# Design review: a minibinder against a Leucobacter antitoxin domain protein

Target sequence: MSISVPQQPGFADGFRMLLGAAGNGTLLAELIGVKPSQVTRWKQGAQLPSAESARSIMDFAYIIARAESTMHTKVVPIWLDSPNQFLRGSTPRECIKLGRVAEVIGAIDAEDEGAYA

Starting binder sequence: SKEGLRQKLIKILEKIIEKAEKVIAEANPKDPDQADFASRAQKSKDQSEKLLNRAKNEDLSEEELEDFIARASNVLTVVEAMLLIVRIAN

This is the structural model for those sequences.
Amino acid sequence: MSISVPQQPGFADGFRMLLGAAGNGTLLAELIGVKPSQVTRWKQGAQLPSAESARSIMDFAYIIARAESTMHTKVVPIWLDSPNQFLRGSTPRECIKLGRVAEVIGAIDAEDEGAYA
Amino acid sequence: SKEGLRQKLIKILEKIIEKAEKVIAEANPKDPDQADFASRAQKSKDQSEKLLNRAKNEDLSEEELEDFIARASNVLTVVEAMLLIVRIAN
């Protein structure tokens, strides 16, 4: 039996590692719009998303992982839904849904750099 | 106005320090997450105290003040989130 994957095997492993770095899988599932069990199956390598979906899933996972490393897994959901002055009053969740991923990463980077450097 | 921005930054920094002190005081040290919160709150407090001194004693530009306000607002959000989590858990 041949298994067709959207990318090379090294990509599938990298995809799973990135999803695993996002500690809050329930939050990740919520952002993507799938059940938590689907995120679990992706992390375990039981399934892969379509190539079309994979980019946005990786963006969401990266944002969650970066935010968790900066502020703590339990804080991230609250931060995601809080108006953010760095985002001119929009919430990070709103910006993510509008595709403004780079701005959200910039807000996290500013916090990670020692806030007031 | 520049003086208006300065006063806004000072108020936000004072709130950060106040809330961070509460996280430190109320965190349960036997809970690893809350111990981590106290450590993060101490860092936020220390950094905010330094910037507060600068805001009171230096002639910061409007651009610098606006940037610091945005950064301080984000720090305040995180510290308030930590305090909320501590209070719900305790």

The target was an antitoxin Xre/MbcA/ParS-like toxin-binding domain-containing protein from Leucobacter, possibly one domain of it. The 90-residue binder engaged it mainly through helices 2 and 3. The site comprised a hydrophobic patch (target M71, V75, I78 and W79) bordered by H72 and K74, a loop carrying Q85 and F86, and the C-terminal tail around Y116.

All structures and binding effects described here were computed, not measured. Each trial made replacements in the parent sequence, meaning the best design up to that point, and was compared with it. Replacements were carried forward only where stated.

## Trial 1: S73N+T77Y

On binder helix 3, S73 lay against target Q85 and T77 against target W79. Scoring S73N+T77Y suggested poorer predicted binding. The variant had no reliable placement on the target. Tyrosine may have been too large beside the tryptophan, but the two replacements were not tested separately.

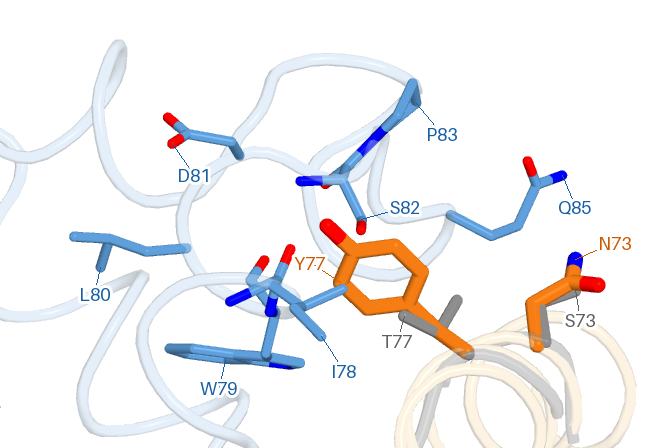
S73N+T77Y laid onto the parent pose near target W79, S82 and Q85, with old side chains gray, new ones orange and target residues blue. In every panel, a dashed line is a polar contact in that particular model; the text counts only contacts that most of the models share.

## Trial 2: D33R+V78H+I85F

Binder D33, on helix 2, made a salt bridge with target K74 and a hydrogen bond to target H72. On helix 3, V78 touched target M71, and I85 met target K74, V75 and I78. With D33R+V78H+I85F, predicted affinity worsened, and the complex was poorly defined. Plausible causes included a positive charge facing the lysine and a polar histidine on the hydrophobic patch.

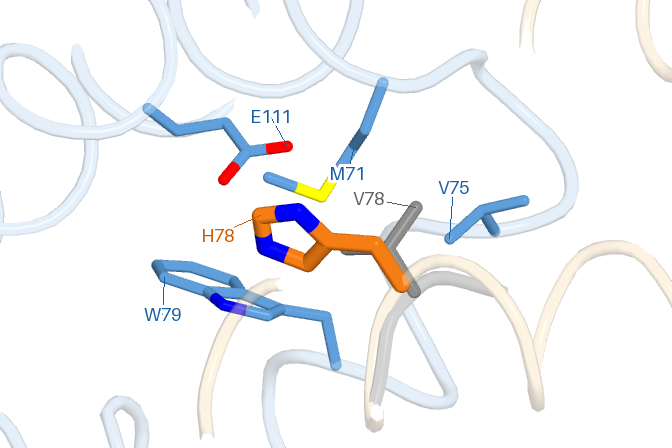
V78H laid onto the parent pose near target M71, V75, W79 and E111.

## Trial 3: R40Y+A72F+A81W

Binder R40, on helix 2, hydrogen-bonded to the backbone of target T70 and touched target M71. On helix 3, A72 met target Y116 and A81 met target I78. Here R40Y+A72F+A81W lowered modelled binding. No dependable pose emerged, perhaps because large rings could not fit where the alanines had allowed a close approach.

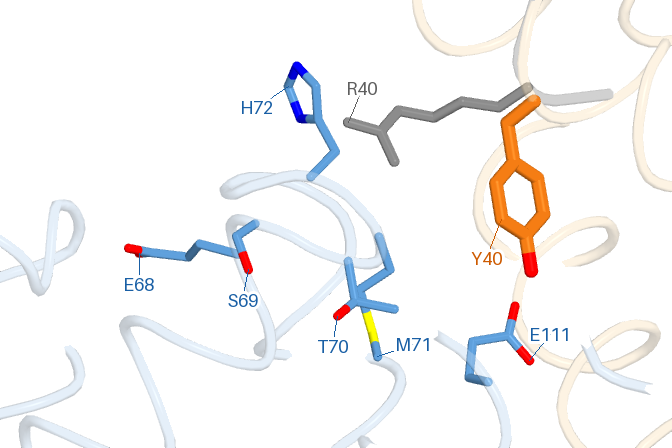
R40Y laid onto the parent pose near target T70, M71 and H72.

## Trial 4: A72F+A81F

The same two binder alanines, facing target Y116 and I78, became phenylalanines. When A72F+A81F went into the binder, predicted affinity roughly held. The pose, however, was different: F72 had no consistent partner, and F81 lay among target F11, G14, F15, L18, I57 and A61. The similar outcome probably reflected a move to another hydrophobic surface, so it was no evidence of room at the original site.

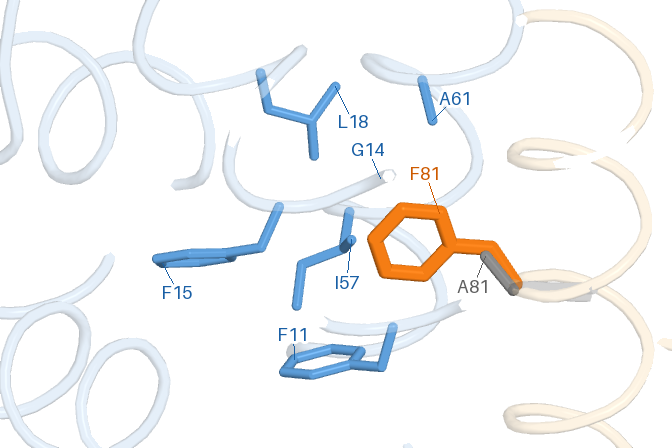
A81F among target F11, F15, L18 and I57, with the old binder laid onto the new pose.

## Trial 5: R40W+I85W

Binder R40 reached target T70 and M71, while I85 rested on target K74, V75 and I78. As a result of R40W+I85W, computed affinity was lost, and the binder's position became uncertain. Either rigid indole may have crowded a space shaped for a narrower side chain.

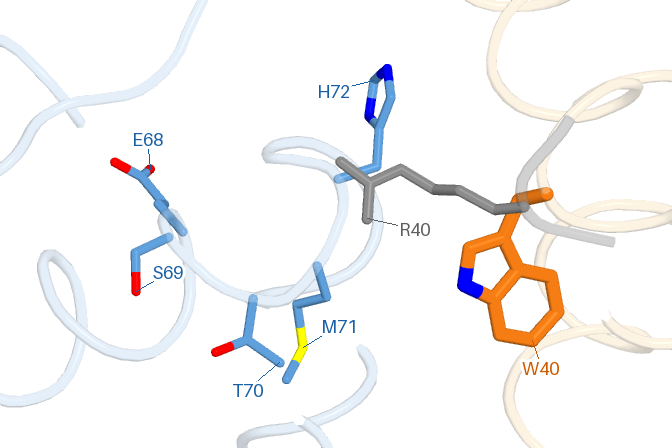
R40W near target T70, M71 and H72.

## Trial 6: S73P+A81R

Binder S73 touched target Q85, and A81 touched target I78. Scoring S73P+A81R suggested weaker predicted binding, with no trustworthy pose. Proline could have distorted helix 3, and arginine brought bulk and charge to a nonpolar contact. Either might have been responsible.

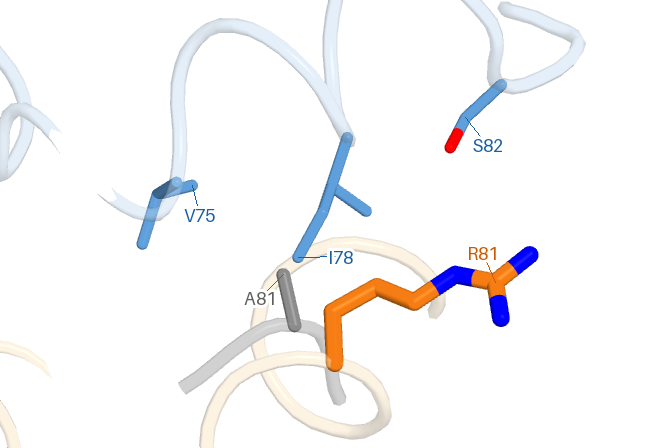
A81R near target V75, I78 and S82.

## Trial 7: R40Y+S48F+A72W

Binder S48, on helix 2, hydrogen-bonded to target Y116, which binder A72 also touched. R40 bonded to the target T70 backbone. With R40Y+S48F+A72W, modelled affinity worsened, and no convincing complex formed. Phenylalanine could not supply the serine's hydrogen bond, and the rings at 48 and 72 may have filled the space that target Y116 needed.

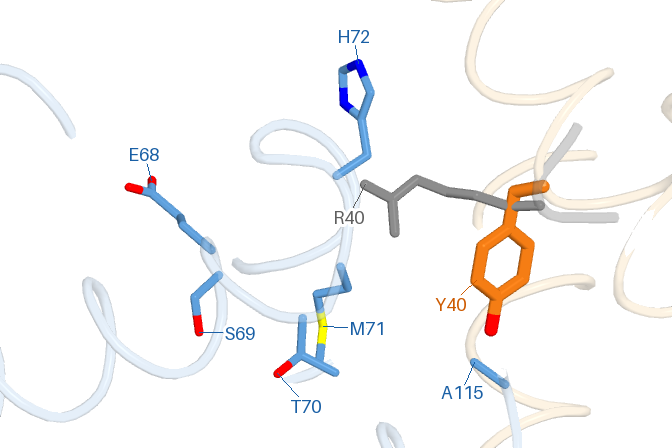
R40Y near target T70, M71, H72 and A115.

## Trial 8: R40L+D67F+S73H

Binder R40 contacted target T70 and M71, S73 contacted target Q85, and D67 on helix 3 had no regular partner. Here R40L+D67F+S73H kept predicted binding about steady. In a shifted pose, L40 only grazed target H72, F67 met target F86, H73 stayed on target Q85, and binder N74 settled against target E111. The new aromatic contact may have offset the lost backbone hydrogen bond.

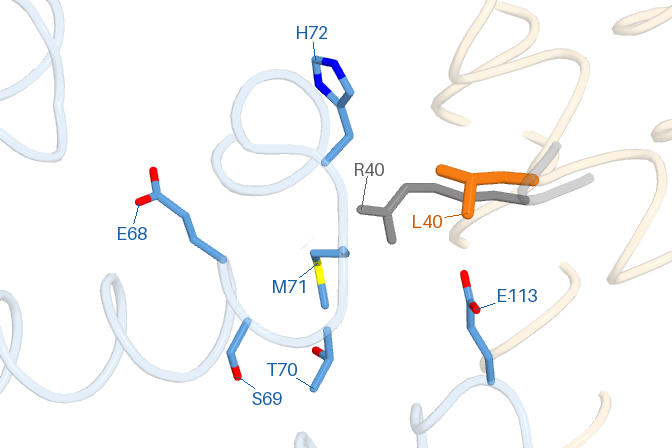
R40L near target T70, M71 and H72.

## Trial 9: L13V+V78Y

Binder L13, on helix 1, touched target Y116, and V78 touched target M71. When L13V+V78Y went into the binder, expected affinity fell. Without a clear pose, the cause remained open: valine may have been too short to reach the target's tail, or tyrosine too large beside the methionine.

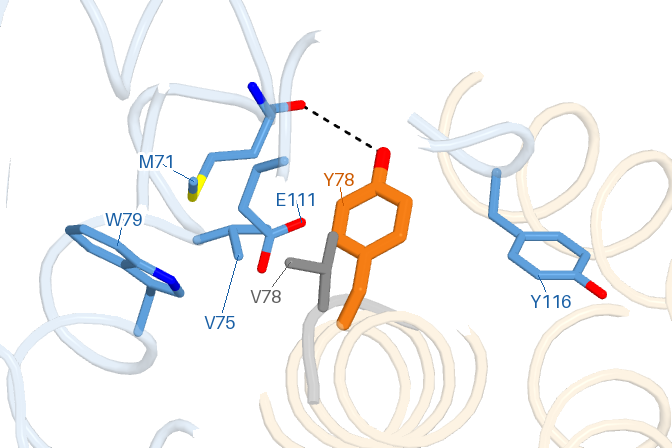
V78Y near target M71, V75 and W79.

## Trial 10: D36Q+R40K+A81G

On binder helix 2, D36 brushed target H72 and R40 bonded to target T70, while on helix 3 A81 met target I78. Predicted affinity after D36Q+R40K+A81G was reduced, and the docking was unreliable. Lysine offered fewer hydrogen-bonding options than arginine, and glycine removed a contacting methyl group and may have loosened the helix.

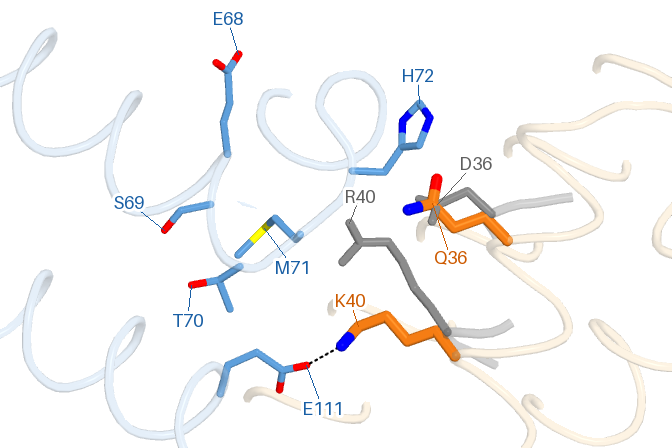
D36Q+R40K near target T70, M71 and H72.

## Trial 11: A70I+R71K

On binder helix 3, A70 faced target Q85 and F86. R71 lay against target A110 and A115 and hydrogen-bonded to the latter's backbone. Scoring A70I+R71K suggested far better predicted binding, and this variant became the parent sequence.

The pose shifted. I70 rested on target F86, while K71 kept the backbone bond and lay along target A115 and Y116. Binder D36 and R40 closed on target H72, and binder K43 gained a salt bridge with target E113. Isoleucine probably offered the phenyl ring more nonpolar surface, and lysine may have fitted the tail better, but neither could be credited alone.

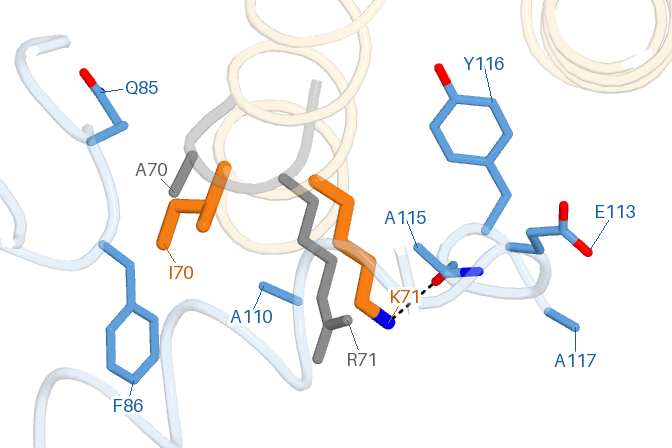
A70I+R71K near target Q85, F86, A115 and Y116.

## Trial 12: R40K+K43N+Q47R

Along binder helix 2, R40 now touched target H72, K43 paired with target E113, and Q47 lay on target Y116. With R40K+K43N+Q47R, computed affinity worsened. K40 and N43 made no lasting contacts, R47 reached target A117, and binder A72 lost target Y116. The helix appeared to have loosened its hold, though this trial alone could not assign the cause.

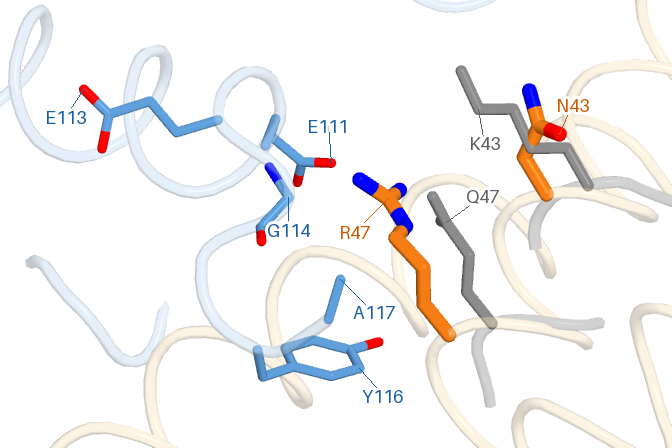
K43N+Q47R near target E113, Y116 and A117.

## Trial 13: K43N+Q47R

Binder K43 and Q47, the partners of target E113 and Y116, were replaced with R40 left intact. Here K43N+Q47R kept modelled binding about level. N43 gave up the salt bridge, and R47 lay against target A115 and Y116, so the bridge seemed dispensable or compensated. The comparison pointed to R40K as the costly replacement in trial 12, at least alongside these two.

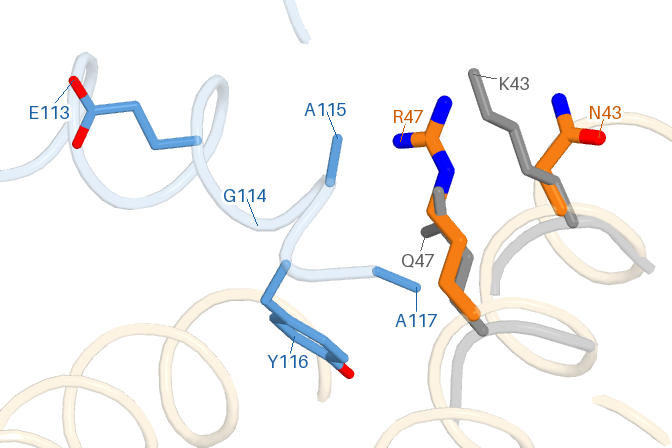
K43N+Q47R near target E113, A115 and Y116.

## Trial 14: F37Y+I70Y

Binder F37, on helix 2, touched target H72 and V75, and I70 touched target F86. When F37Y+I70Y went into the binder, predicted affinity fell. The binder adopted another pose, with Y37 on target M58 and Y70 just reaching target E68. Added hydroxyl groups, or the extra bulk at 70, may have disfavored the original, largely nonpolar contacts.

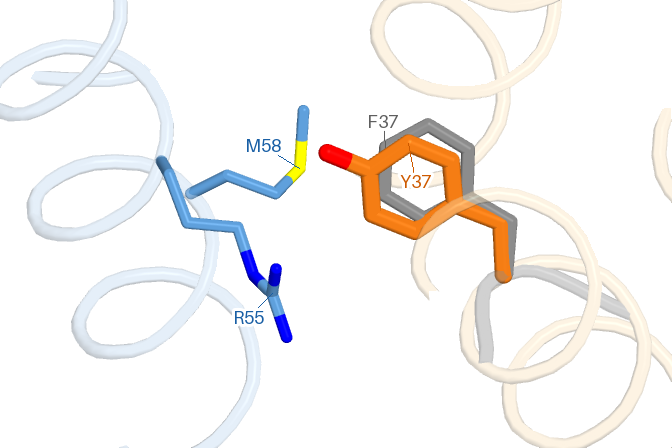
F37Y near target R55 and M58, with the old binder laid onto the new pose.

## Trial 15: Q47K+S73T+I85T

Binder Q47 touched target Y116, S73 touched target Q85, and I85 covered target K74, V75 and I78. As a result of Q47K+S73T+I85T, a great deal of predicted affinity was lost, and no credible pose remained. Threonine at 85 probably covered the hydrophobic patch poorly, although the other replacements may have contributed.

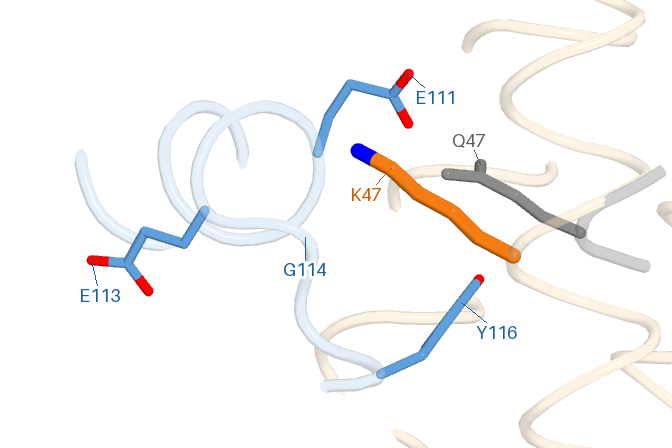
Q47K near target E113, G114 and Y116.

## Trial 16: I69S+N74G+I85L

On binder helix 3, I69 skimmed target Q85, N74 lay against target E111, and I85 met target K74, V75 and I78. Predicted affinity after I69S+N74G+I85L was greatly improved, and this variant became the parent sequence.

The direct contacts did little to explain the gain. S69 and L85 kept the same partners, and G74 scarcely reached target E111. Elsewhere, binder R40 regained its bond to the target T70 backbone, and binder V78 took over from F37 in contacting target V75. Removing the side chain at 74 or reshaping the one at 85 may have let helix 3 seat better, but no variant separated the three replacements.

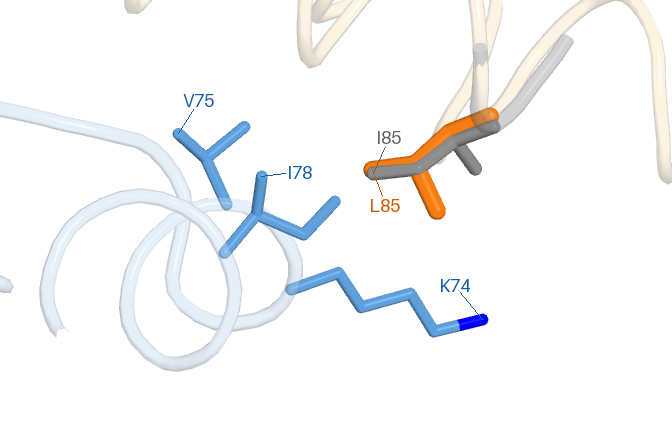
I85L near target K74, V75 and I78.

## Trial 17: F37L+A72V+S73T

Binder F37 touched target H72, A72 touched target Y116, and S73 both touched and hydrogen-bonded to target Q85. Scoring F37L+A72V+S73T suggested poorer predicted binding.

L37 kept its partner and T73 kept the hydrogen bond, but V72 and binder L13 both lost target Y116. Binder D33 also lost its hydrogen bond to target H72 and its packing against target K74. The branched valine may have displaced the tyrosine, while the smaller leucine may have supported the histidine less well.

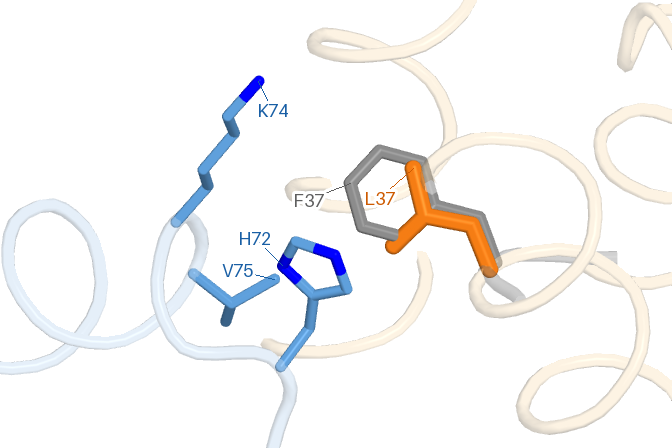
F37L near target H72, K74 and V75.

## Trial 18: K43N+Q47R

In this parent sequence, binder K43 had no persistent target contact, and Q47 still lay on target Y116. With K43N+Q47R, computed affinity was roughly maintained, and the parent sequence stayed. N43 remained free and R47 kept the tyrosine contact, suggesting that arginine's long side chain could stand in for glutamine's.

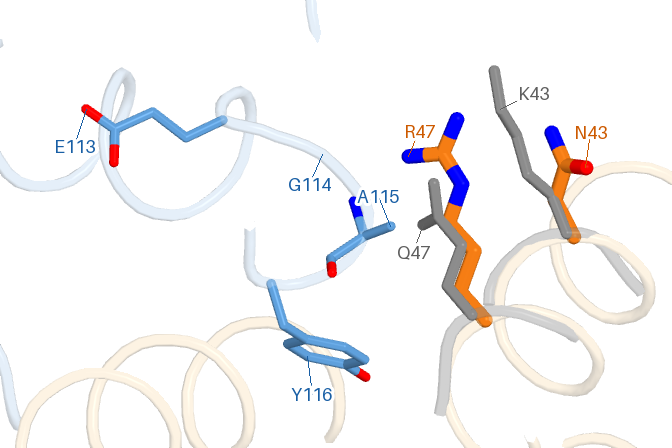
K43N+Q47R near target E113, A115 and Y116.

## The best design

The trial 16 variant ranked highest, with far better predicted binding than the start. It carried A70I+R71K and I69S+N74G+I85L, all on helix 3, and its modelled interface was well defined.

Final binder sequence: SKEGLRQKLIKILEKIIEKAEKVIAEANPKDPDQADFASRAQKSKDQSEKLLNRAKNEDLSEEELEDFSIKASGVLTVVEAMLLLVRIAN

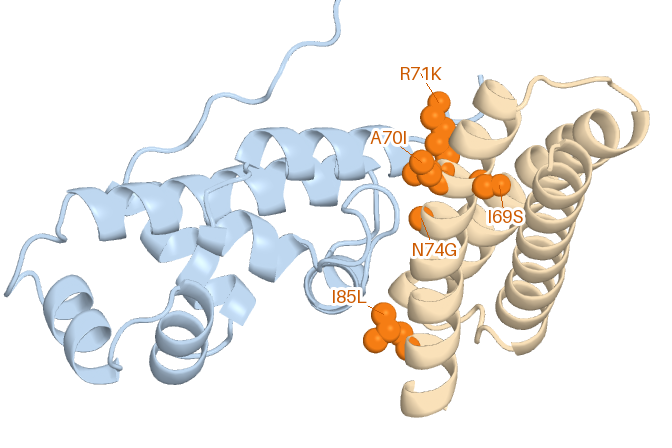
The whole final complex, with the target pale blue, the binder pale orange and side chains that differ from the start shown as orange spheres.

## What this target wants from a binder

The predictions favored a close enclosure for target Y116, formed by binder L13, Q47, L51, F68, K71, A72 and V75, with a hydrogen bond from S48. Across target M71, V75 and I78, they favored modest aliphatic side chains: binder V78, A81 and L85. At the target's Q85 and F86 loop, the best design used nonpolar I70 and small, hydrogen-bonding S73. At the polar edge, it kept acidic D33 facing target H72 and K74, F37 against target H72, and R40 reaching the target T70 backbone.

The favored replacements were supported only as groups, I70 with K71, and S69 with G74 and L85. Binder positions 43 and 47 tolerated asparagine and arginine together.

The predictions disfavored combinations that put aromatic bulk at binder 48, 77, 78 or 85, polar side chains on the hydrophobic patch, a positive charge at 33, lysine at 40 or proline within helix 3. They also favored leaving 72 and 81 as alanine, since every variant that enlarged either one ranked worse or moved to another pose.